How can a small helical protein grip a surface where greasy side chains lie among long, charged ones? This site on a histidine kinase from Bacteroidota mixes leucines and aromatic rings with arginines and a lysine, so a binder must bury hydrocarbon without stranding charges. Every structure and binding effect described here is a prediction, and nothing has been measured.

The target's sequence is: MNNIFSMNLSRCRNSTGEKVLTDINALADEYLRLSYHGLRARDKNFNADFSTDFDPDLPKVNVVPQDIGRVLLNLINNTFQAVKEVENPKVVVATKHIDNTVQITVSDNGPGIPEAIKDKIFQPFFTTKPTGQGTGLGLSLSYDIVKAHGGSIKIESNENEGATFTIELPI

The starting design, a 70-residue minibinder that meets it with two helices, is: SEEEKEERIREIAENYQDEYFDIIKDFGKRFKKLEDEDDEEEDKLLDELHKALDELDKDEEKEVQAVLAQ

A model of the two together, with the target as the first chain:
């Protein structure tokens, strides 16, 4: 078990394209909608309120669009899953230009993430999901992609107050 | 070695995410082509997507378990 964390992470295969100046608002809107369809396919009773809060003057960012799309799809999927038992589930994807970065946030009104595990959720093979719900690699691979773009990803949450994943990408 | 197993599992997961992404993008285009309020066609697409994702999930699980068993 502990040997799993000794993996060599220098070989990232998710970075398979050329970086291009990318409209992050358009990308985030696309993957929010795609994530919702994917979750509906797995559970036709799934229903959540989702919205966007985009900075209309957001600068374009030099990224591999498919790589960032994969990150967004994974984060938004996790966020929809977190709210599926909430009475009035809500998910918000927002963007903001801050200094020399573009910030993307994915927020929910779900149960949040306990402080004890916040540092662990990005570790390879870490999961709180039932057996057979994945390999526990989605967040660690997302972390690797964002780092490969020179960015950062973090979580802000208090238990029972929802969670916000924040991606920052340099301009 | 255990390091080789971890690297193979990472490759399986990366391939899964690539395939998941391709499947979702393809069905996303098909959903965009539907008329609003075409519930029967939407249900058919959701059923097809469900089957595709279920097969992908089962394939990934089998590949991971095979690596762990060695």
């Amino acid at each position: 078990m502990n040997n799993i964390f000794s993996m060599n992470l220098s070989r990232c295969r998710n970075s398979t394209g050329e970086k291009v100046l990318t409209d992050i608002n358009a990308l985030a809107d696309e993957y929010l909608r795609l994530s919702y369809h994917g979750l509906r396919a797995r559970d036709k009773n799934f229903n959540a309120d989702f919205s966007t809060d985009f900075d209309p003057d957001l600068p374009k960012v030099n990224v591999v669009p498919q790589d960032i799309g994969r990150v967004l799809l994974n984060l938004i999927n996790n966020t929809f899953q977190a709210v599926k038992e909430v009475e009035n589930p809500k998910v918000v994807v927002a963007t903001k230009h801050i200094d020399n970065t573009v910030q993307i946030t994915v927020s929910d009104n779900g149960p949040g993430i306990p402080e004890a595990i916040k540092d662990k959720i990005f570790q390879p093979f870490f999961t709180t999901k039932p057996t057979g719900q994945g390999t526990g690699l989605g967040l660690s691979l997302s972390y690797d992609i964002v780092k490969a773009h020179g960015g950062s990803i973090k979580i802000e949450s208090n238990e029972n107050e929802g969670a916000t994943f924040t991606i920052e990408l340099p301009i | 070695s255990e390091e080789e197993k971890e690297e193979r599992i990472r490759e399986i997961a990366e391939n899964y995410q690539d395939e998941y992404f391709d499947i979702i993008k393809d069905f996303g285009k098909r959903f965009k082509k539907l008329e609003d309020e075409d519930d029967e066609e939407e249900d058919k697409l959701l059923d097809e997507l469900h089957k595709a994702l279920d097969e992908l999930d089962k394939d990934e699980e089998k590949e991971v378990q095979a690596v762990l068993a060695q």

Each candidate is made from the best design so far, the template, and compared with it. Swapped residues are always the binder's, and the partners they touch are the target's.

What happens with methionine in place of Glu6, which has no steady partner, and histidine in place of Tyr20, which rests on Leu73 and hydrogen-bonds to Asn77? Predicted binding is weaker. Met6 finds Phe125, but His20 only grazes Arg42, and the binder's Tyr16 loses its hydrogen bond to that arginine. The smaller, more polar ring may cover this patch poorly.

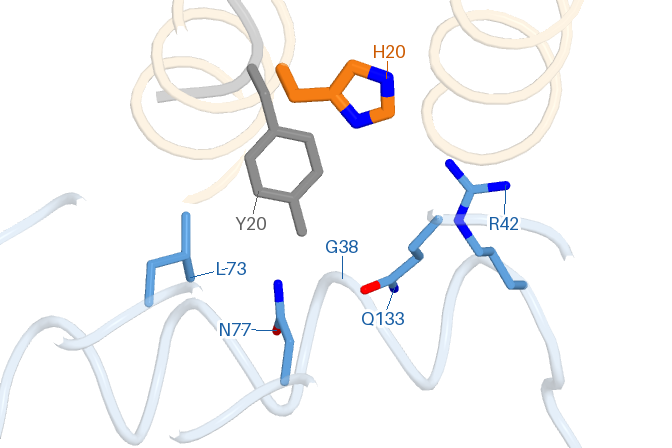
Histidine in place of Tyr20 near the target's Arg42, Leu73 and Asn77, with the old side chain gray, the new one orange and target residues blue. In every panel, a dashed line is a polar contact in that particular model; some don't hold up in repeat predictions, and the text doesn't count them.

On the second helix, Asp47 forms a salt bridge with Lys44, and Leu49 leans on Ala41. How do glutamate in place of Asp47 and methionine in place of Leu49 fare? The modelled interface deteriorates. The binder shifts, and Met49 spreads over His37, Gly38 and Ala41, while Glu47 holds nothing steadily. Keeping a charge does not guarantee keeping its salt bridge.

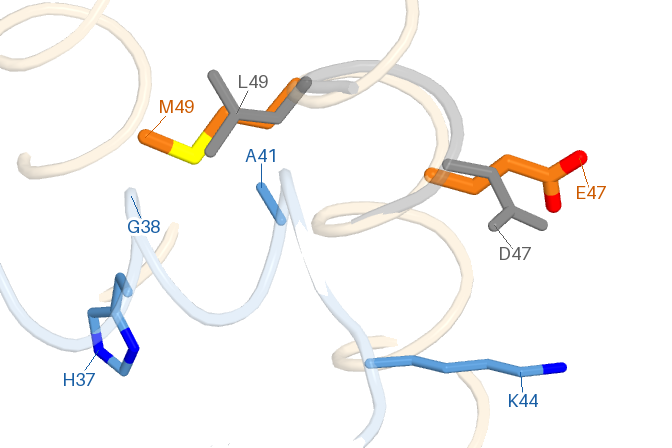
Methionine in place of Leu49 and glutamate in place of Asp47, by the target's His37, Ala41 and Lys44.

What about glutamine in place of the unpartnered Glu6, phenylalanine in place of Tyr16, which hydrogen-bonds to Arg42, and asparagine in place of Leu49, beside Ala41? This candidate is predicted to bind worse. Its placement is too uncertain to read contacts from. Removing Tyr16's hydroxyl could matter, but the swaps cannot be separated.

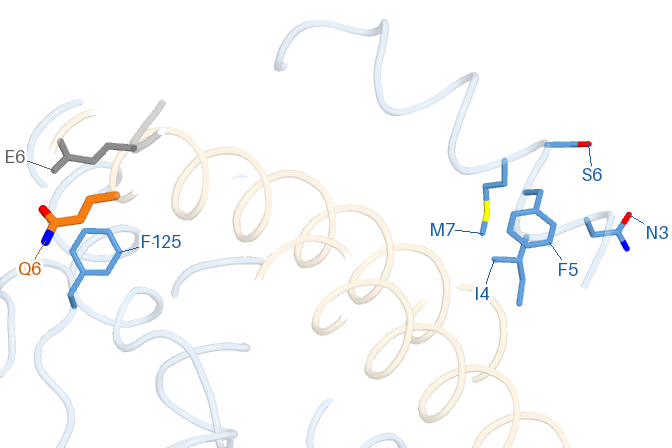
Glutamine in place of Glu6, with the target's Phe5, Met7 and Phe125.

Phe31 lies against His37, and Glu60 just brushes Thr135. What follows from tyrosine in place of each? Predicted binding is stronger, and this becomes the template. The binder's Tyr31 stays on His37, while Tyr60 settles onto Thr135, where a broad ring plausibly offers more surface. The binder also shifts, bringing its Lys25 to Gln66 and its Phe27 to His37, so the gain may be shared.

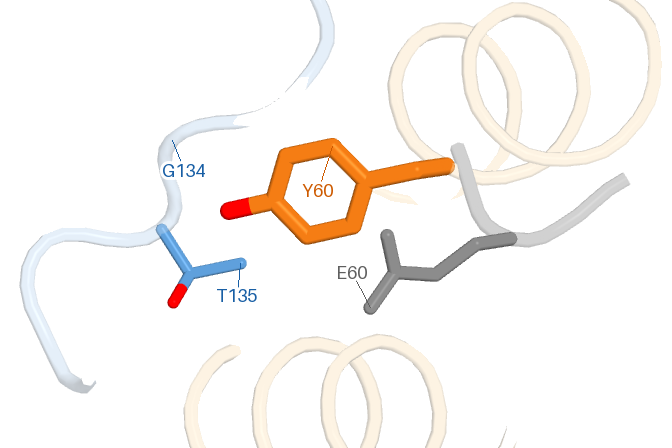
Tyrosine in place of Glu60, beside the target's Gly134 and Thr135.

Phe21 nestles among the target's Tyr31, Gln66, Gly69 and Arg70, and Leu53 covers Gly38 and Arg42. What comes of tyrosine in place of Phe21 with alanine in place of Leu53? The predicted effect is strongly negative, and no reliable binding arrangement emerges. The hydroxyl may crowd a snug pocket, or alanine may leave a gap.

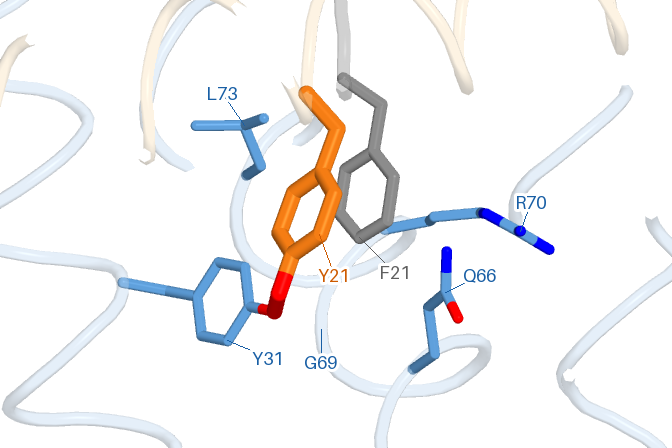
Tyrosine in place of Phe21, among the target's Tyr31, Gln66, Gly69 and Arg70.

And leucine in place of Phe21, in that same pocket, with alanine in place of Glu48, which has no steady contact? Predicted binding is much weaker. Leu21 keeps the target's Tyr31 and Gln66 but misses Gly69 and Arg70, and as the binder shifts, its Ile24 leaves Leu73. Ala48 remains unpartnered, so the likelier cause is losing the flat ring that filled the pocket.

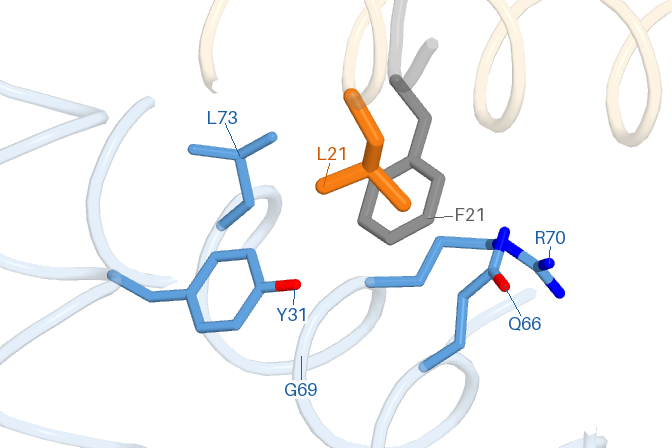
Leucine in place of Phe21, with the target's Tyr31, Gln66, Gly69 and Arg70.

Tyr20 now touches Arg42 as well as Leu73 and Asn77. How does methionine in place of Tyr20 do, with glutamine in place of the unengaged Glu55? Predicted binding is about the same, and the template stays. Met20 lightly brushes those partners and Asn74, and Gln55 gains none. The hydrogen bond to Asn77 thus seems dispensable, and methionine's greasy length may supply something histidine lacks.

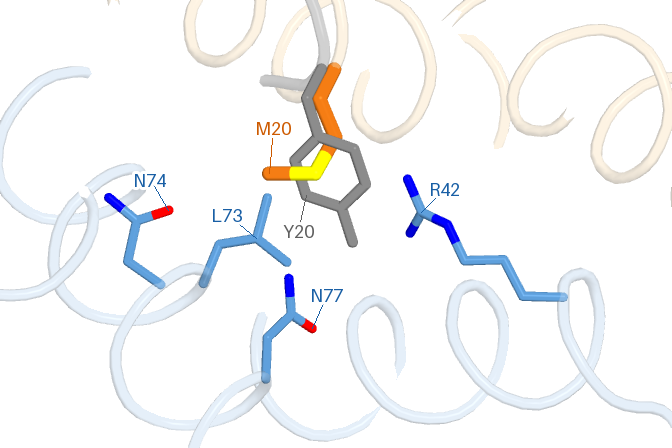
Methionine in place of Tyr20, near the target's Arg42, Leu73, Asn74 and Asn77.

Arg10 rests on Phe125, and Gln17 hydrogen-bonds to Thr135. What do tyrosine in place of Arg10 and glutamate in place of Gln17 bring? The modelled interface improves, giving a new template. With the binder repositioned, Tyr10 spans Phe125 and Leu137. Glu17 keeps Thr135, reaches Leu141 and adds a backbone-mediated hydrogen bond with Arg70. A ring on a greasy patch and an acid near an arginine could each help.

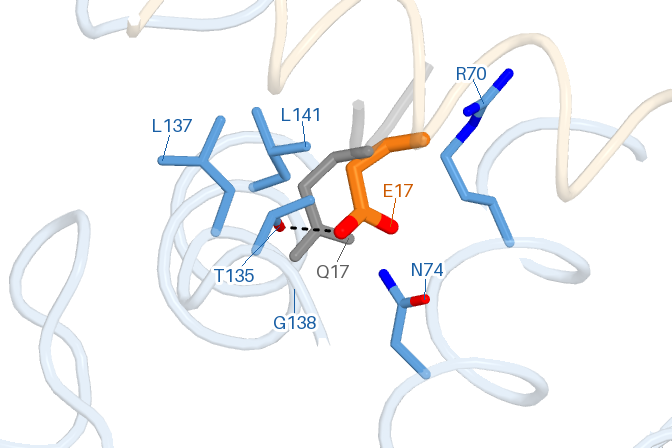
Glutamate in place of Gln17, with the target's Arg70, Thr135 and Leu141.

What of phenylalanine in place of Tyr10, on Phe125 and Leu137, proline in place of Leu49, on Ala41, and glutamate in place of Leu53, on Arg42? The candidate is predicted to bind far worse. Phe10 adds Met7 and Arg11, and Glu53 pairs with Arg42, but Pro49 loses Ala41 and the binder's Tyr16 and Tyr20 let go of Arg42. Proline, which disrupts helical hydrogen bonding, is the natural suspect.

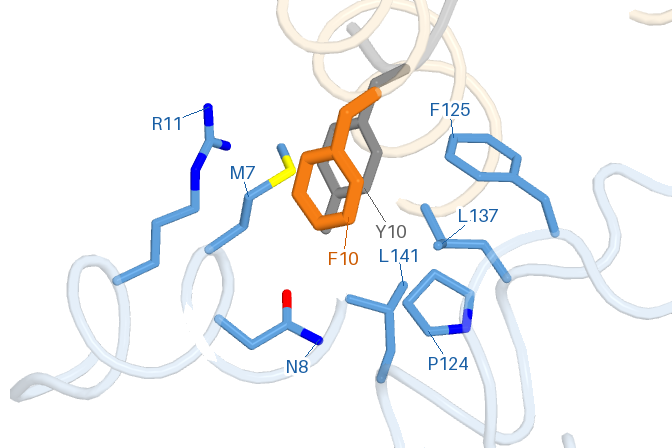
Phenylalanine in place of Tyr10, near the target's Met7, Arg11, Phe125 and Leu137.

Glu17 engages Arg70, Thr135 and Leu141, Phe27 covers Leu34 and His37, and Leu46 skims His37 and Ala41. What results from aspartate in place of Glu17 and methionine in place of both Phe27 and Leu46? The predicted effect is negative. Met27 keeps the old partners and Met46 lies on His37, Arg40 and Ala41, but Asp17 retains only Thr135. The shorter acid may lack the reach.

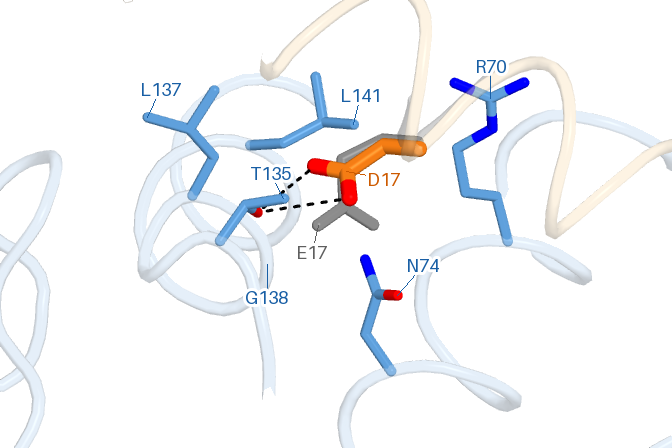
Aspartate in place of Glu17, with the target's Arg70, Thr135 and Leu141.

Glu42 and Glu61 have no steady partners, while Leu49 sits on Ala41. How does the design respond to tyrosine in place of Glu42, glutamine in place of Leu49 and arginine in place of Glu61? It is predicted to bind better and becomes the template. Tyr42 presses on His37 and hydrogen-bonds to it, Gln49 keeps Ala41, and Arg61 grazes Thr131. The binder's Asp43 also pairs with Lys44, and its Leu46 returns to Arg40 and Ala41. Tyr42 may anchor this stretch, though no swap is tested alone.

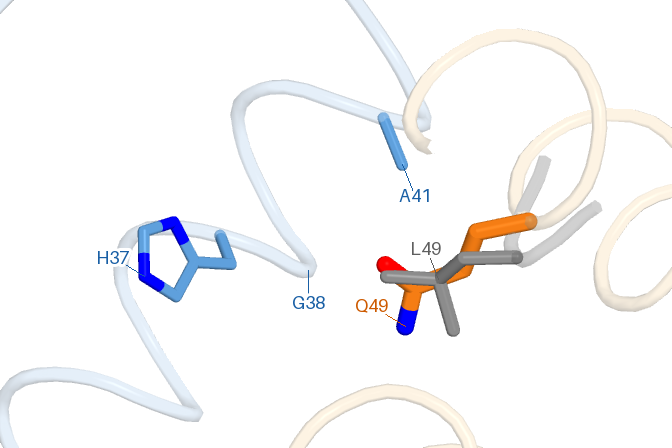
Glutamine in place of Leu49, beside the target's His37, Gly38 and Ala41.

Glu14 only skirts Arg13, Leu137 and Leu141, and Leu53 lies along Arg42. What about leucine in place of Glu14 and aspartate in place of Leu53? Predicted binding is essentially unchanged. Leu14 meets both leucines and Asp53 forms a salt bridge with Arg42, but the binder's Tyr16 loses Arg42 and its Tyr20 loses Leu73. Gains and losses may cancel.

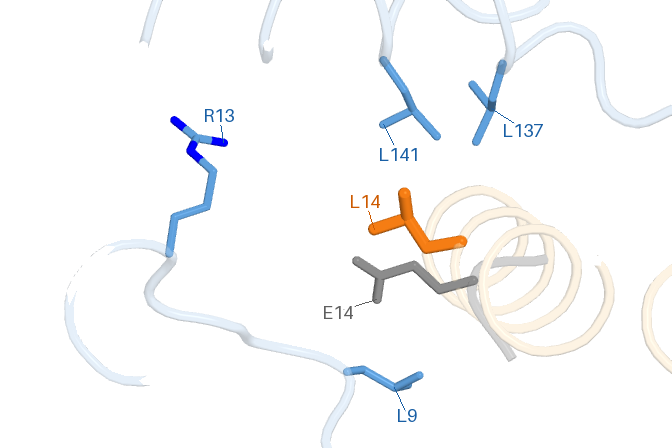
Leucine in place of Glu14, near the target's Arg13, Leu137 and Leu141.

What if aspartate in place of Leu53, against Arg42, comes with arginine in place of the unpartnered Lys62? The predicted effect is neutral, so the template stands. Asp53 again pairs with Arg42, and the binder's Arg62 finds nothing. An exposed salt bridge may only repay the cost of shedding water and giving up leucine.

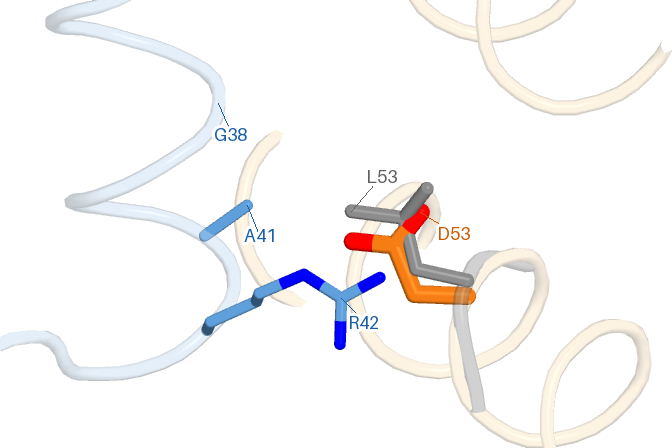
Aspartate in place of Leu53, beside the target's Gly38, Ala41 and Arg42.

How about glutamine in place of Glu14, at the fringe of Arg13, Leu137 and Leu141, with asparagine in place of Tyr42, which holds His37? The modelled interface deteriorates. Gln14 stays just as peripheral, but Asn42 loses His37, and the binder's Asp43 parts from Lys44. This supports the reading of Tyr42 as an anchor.

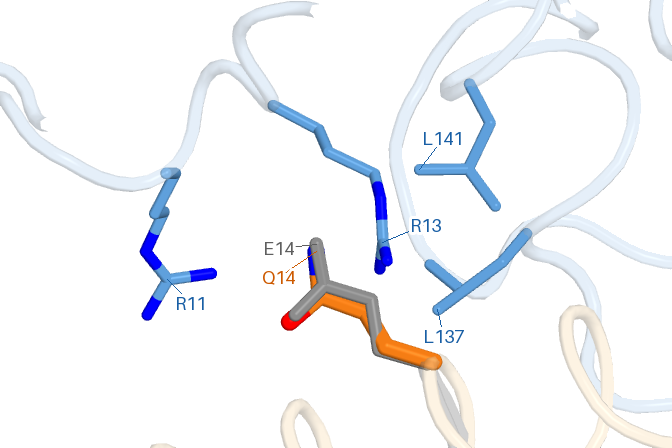
Glutamine in place of Glu14, with the target's Arg13, Leu137 and Leu141.

Lys25 hydrogen-bonds to Gln66, and Leu46 rests on Arg40, Ala41 and Lys44. What do histidine in place of Lys25 and methionine in place of Leu46 do? Predicted binding is weaker. His25 switches to the target's Tyr31, Met46 misses Ala41, and the salt bridge from the binder's Asp43 to Lys44 disappears. Either swap could be responsible.

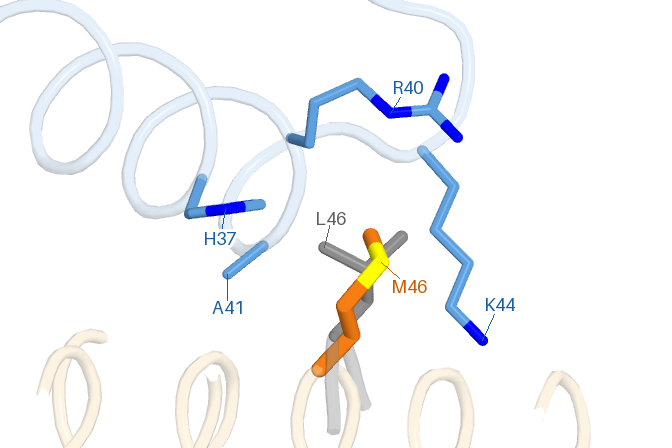
Methionine in place of Leu46, by the target's Arg40, Ala41 and Lys44.

The best design carries tyrosines at positions 10, 31, 42 and 60, with Glu17, Gln49 and Arg61. It is predicted to bind far better than the starting design, with a confidently modelled interface.

Its sequence is: SEEEKEERIYEIAENYEDEYFDIIKDFGKRYKKLEDEDDEEYDKLLDEQHKALDELDKDYRKEVQAVLAQ

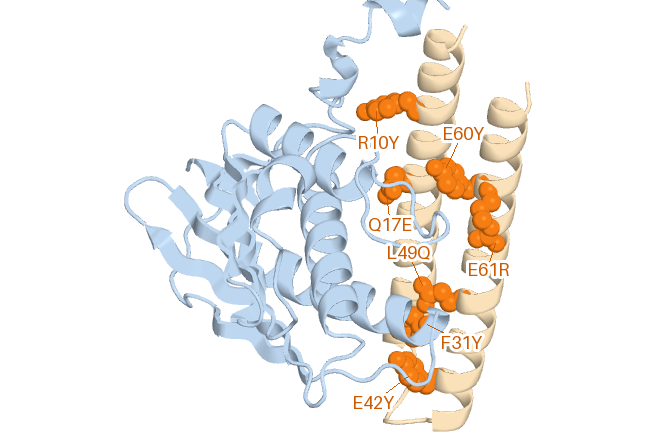
The final complex, with the target pale blue, the binder pale orange and side chains that differ from the start as orange spheres.

What, then, does this target want? The predictions favor phenylalanine at binder position 21, in the pocket by the target's Gly69 and Arg70, with the binder's Ile24 covering Leu34 and Leu73. They favor tyrosine at binder position 10 over Phe125 and Leu137, at 31 and 42 against His37, and at 60 on Thr135. Position 17 seems to suit glutamate's reach, and 20 accepts tyrosine or methionine. Along the second helix, the preferred design keeps leucine at 46 and aspartates at 43, 47 and 57, facing the target's Lys44 and Arg42.

They argue against replacing the binder's Phe21, shortening its Glu17 or Tyr42, and putting proline within a helix, although each of those swaps comes with others. A new salt bridge or an extra contact is not enough in itself to improve predicted binding.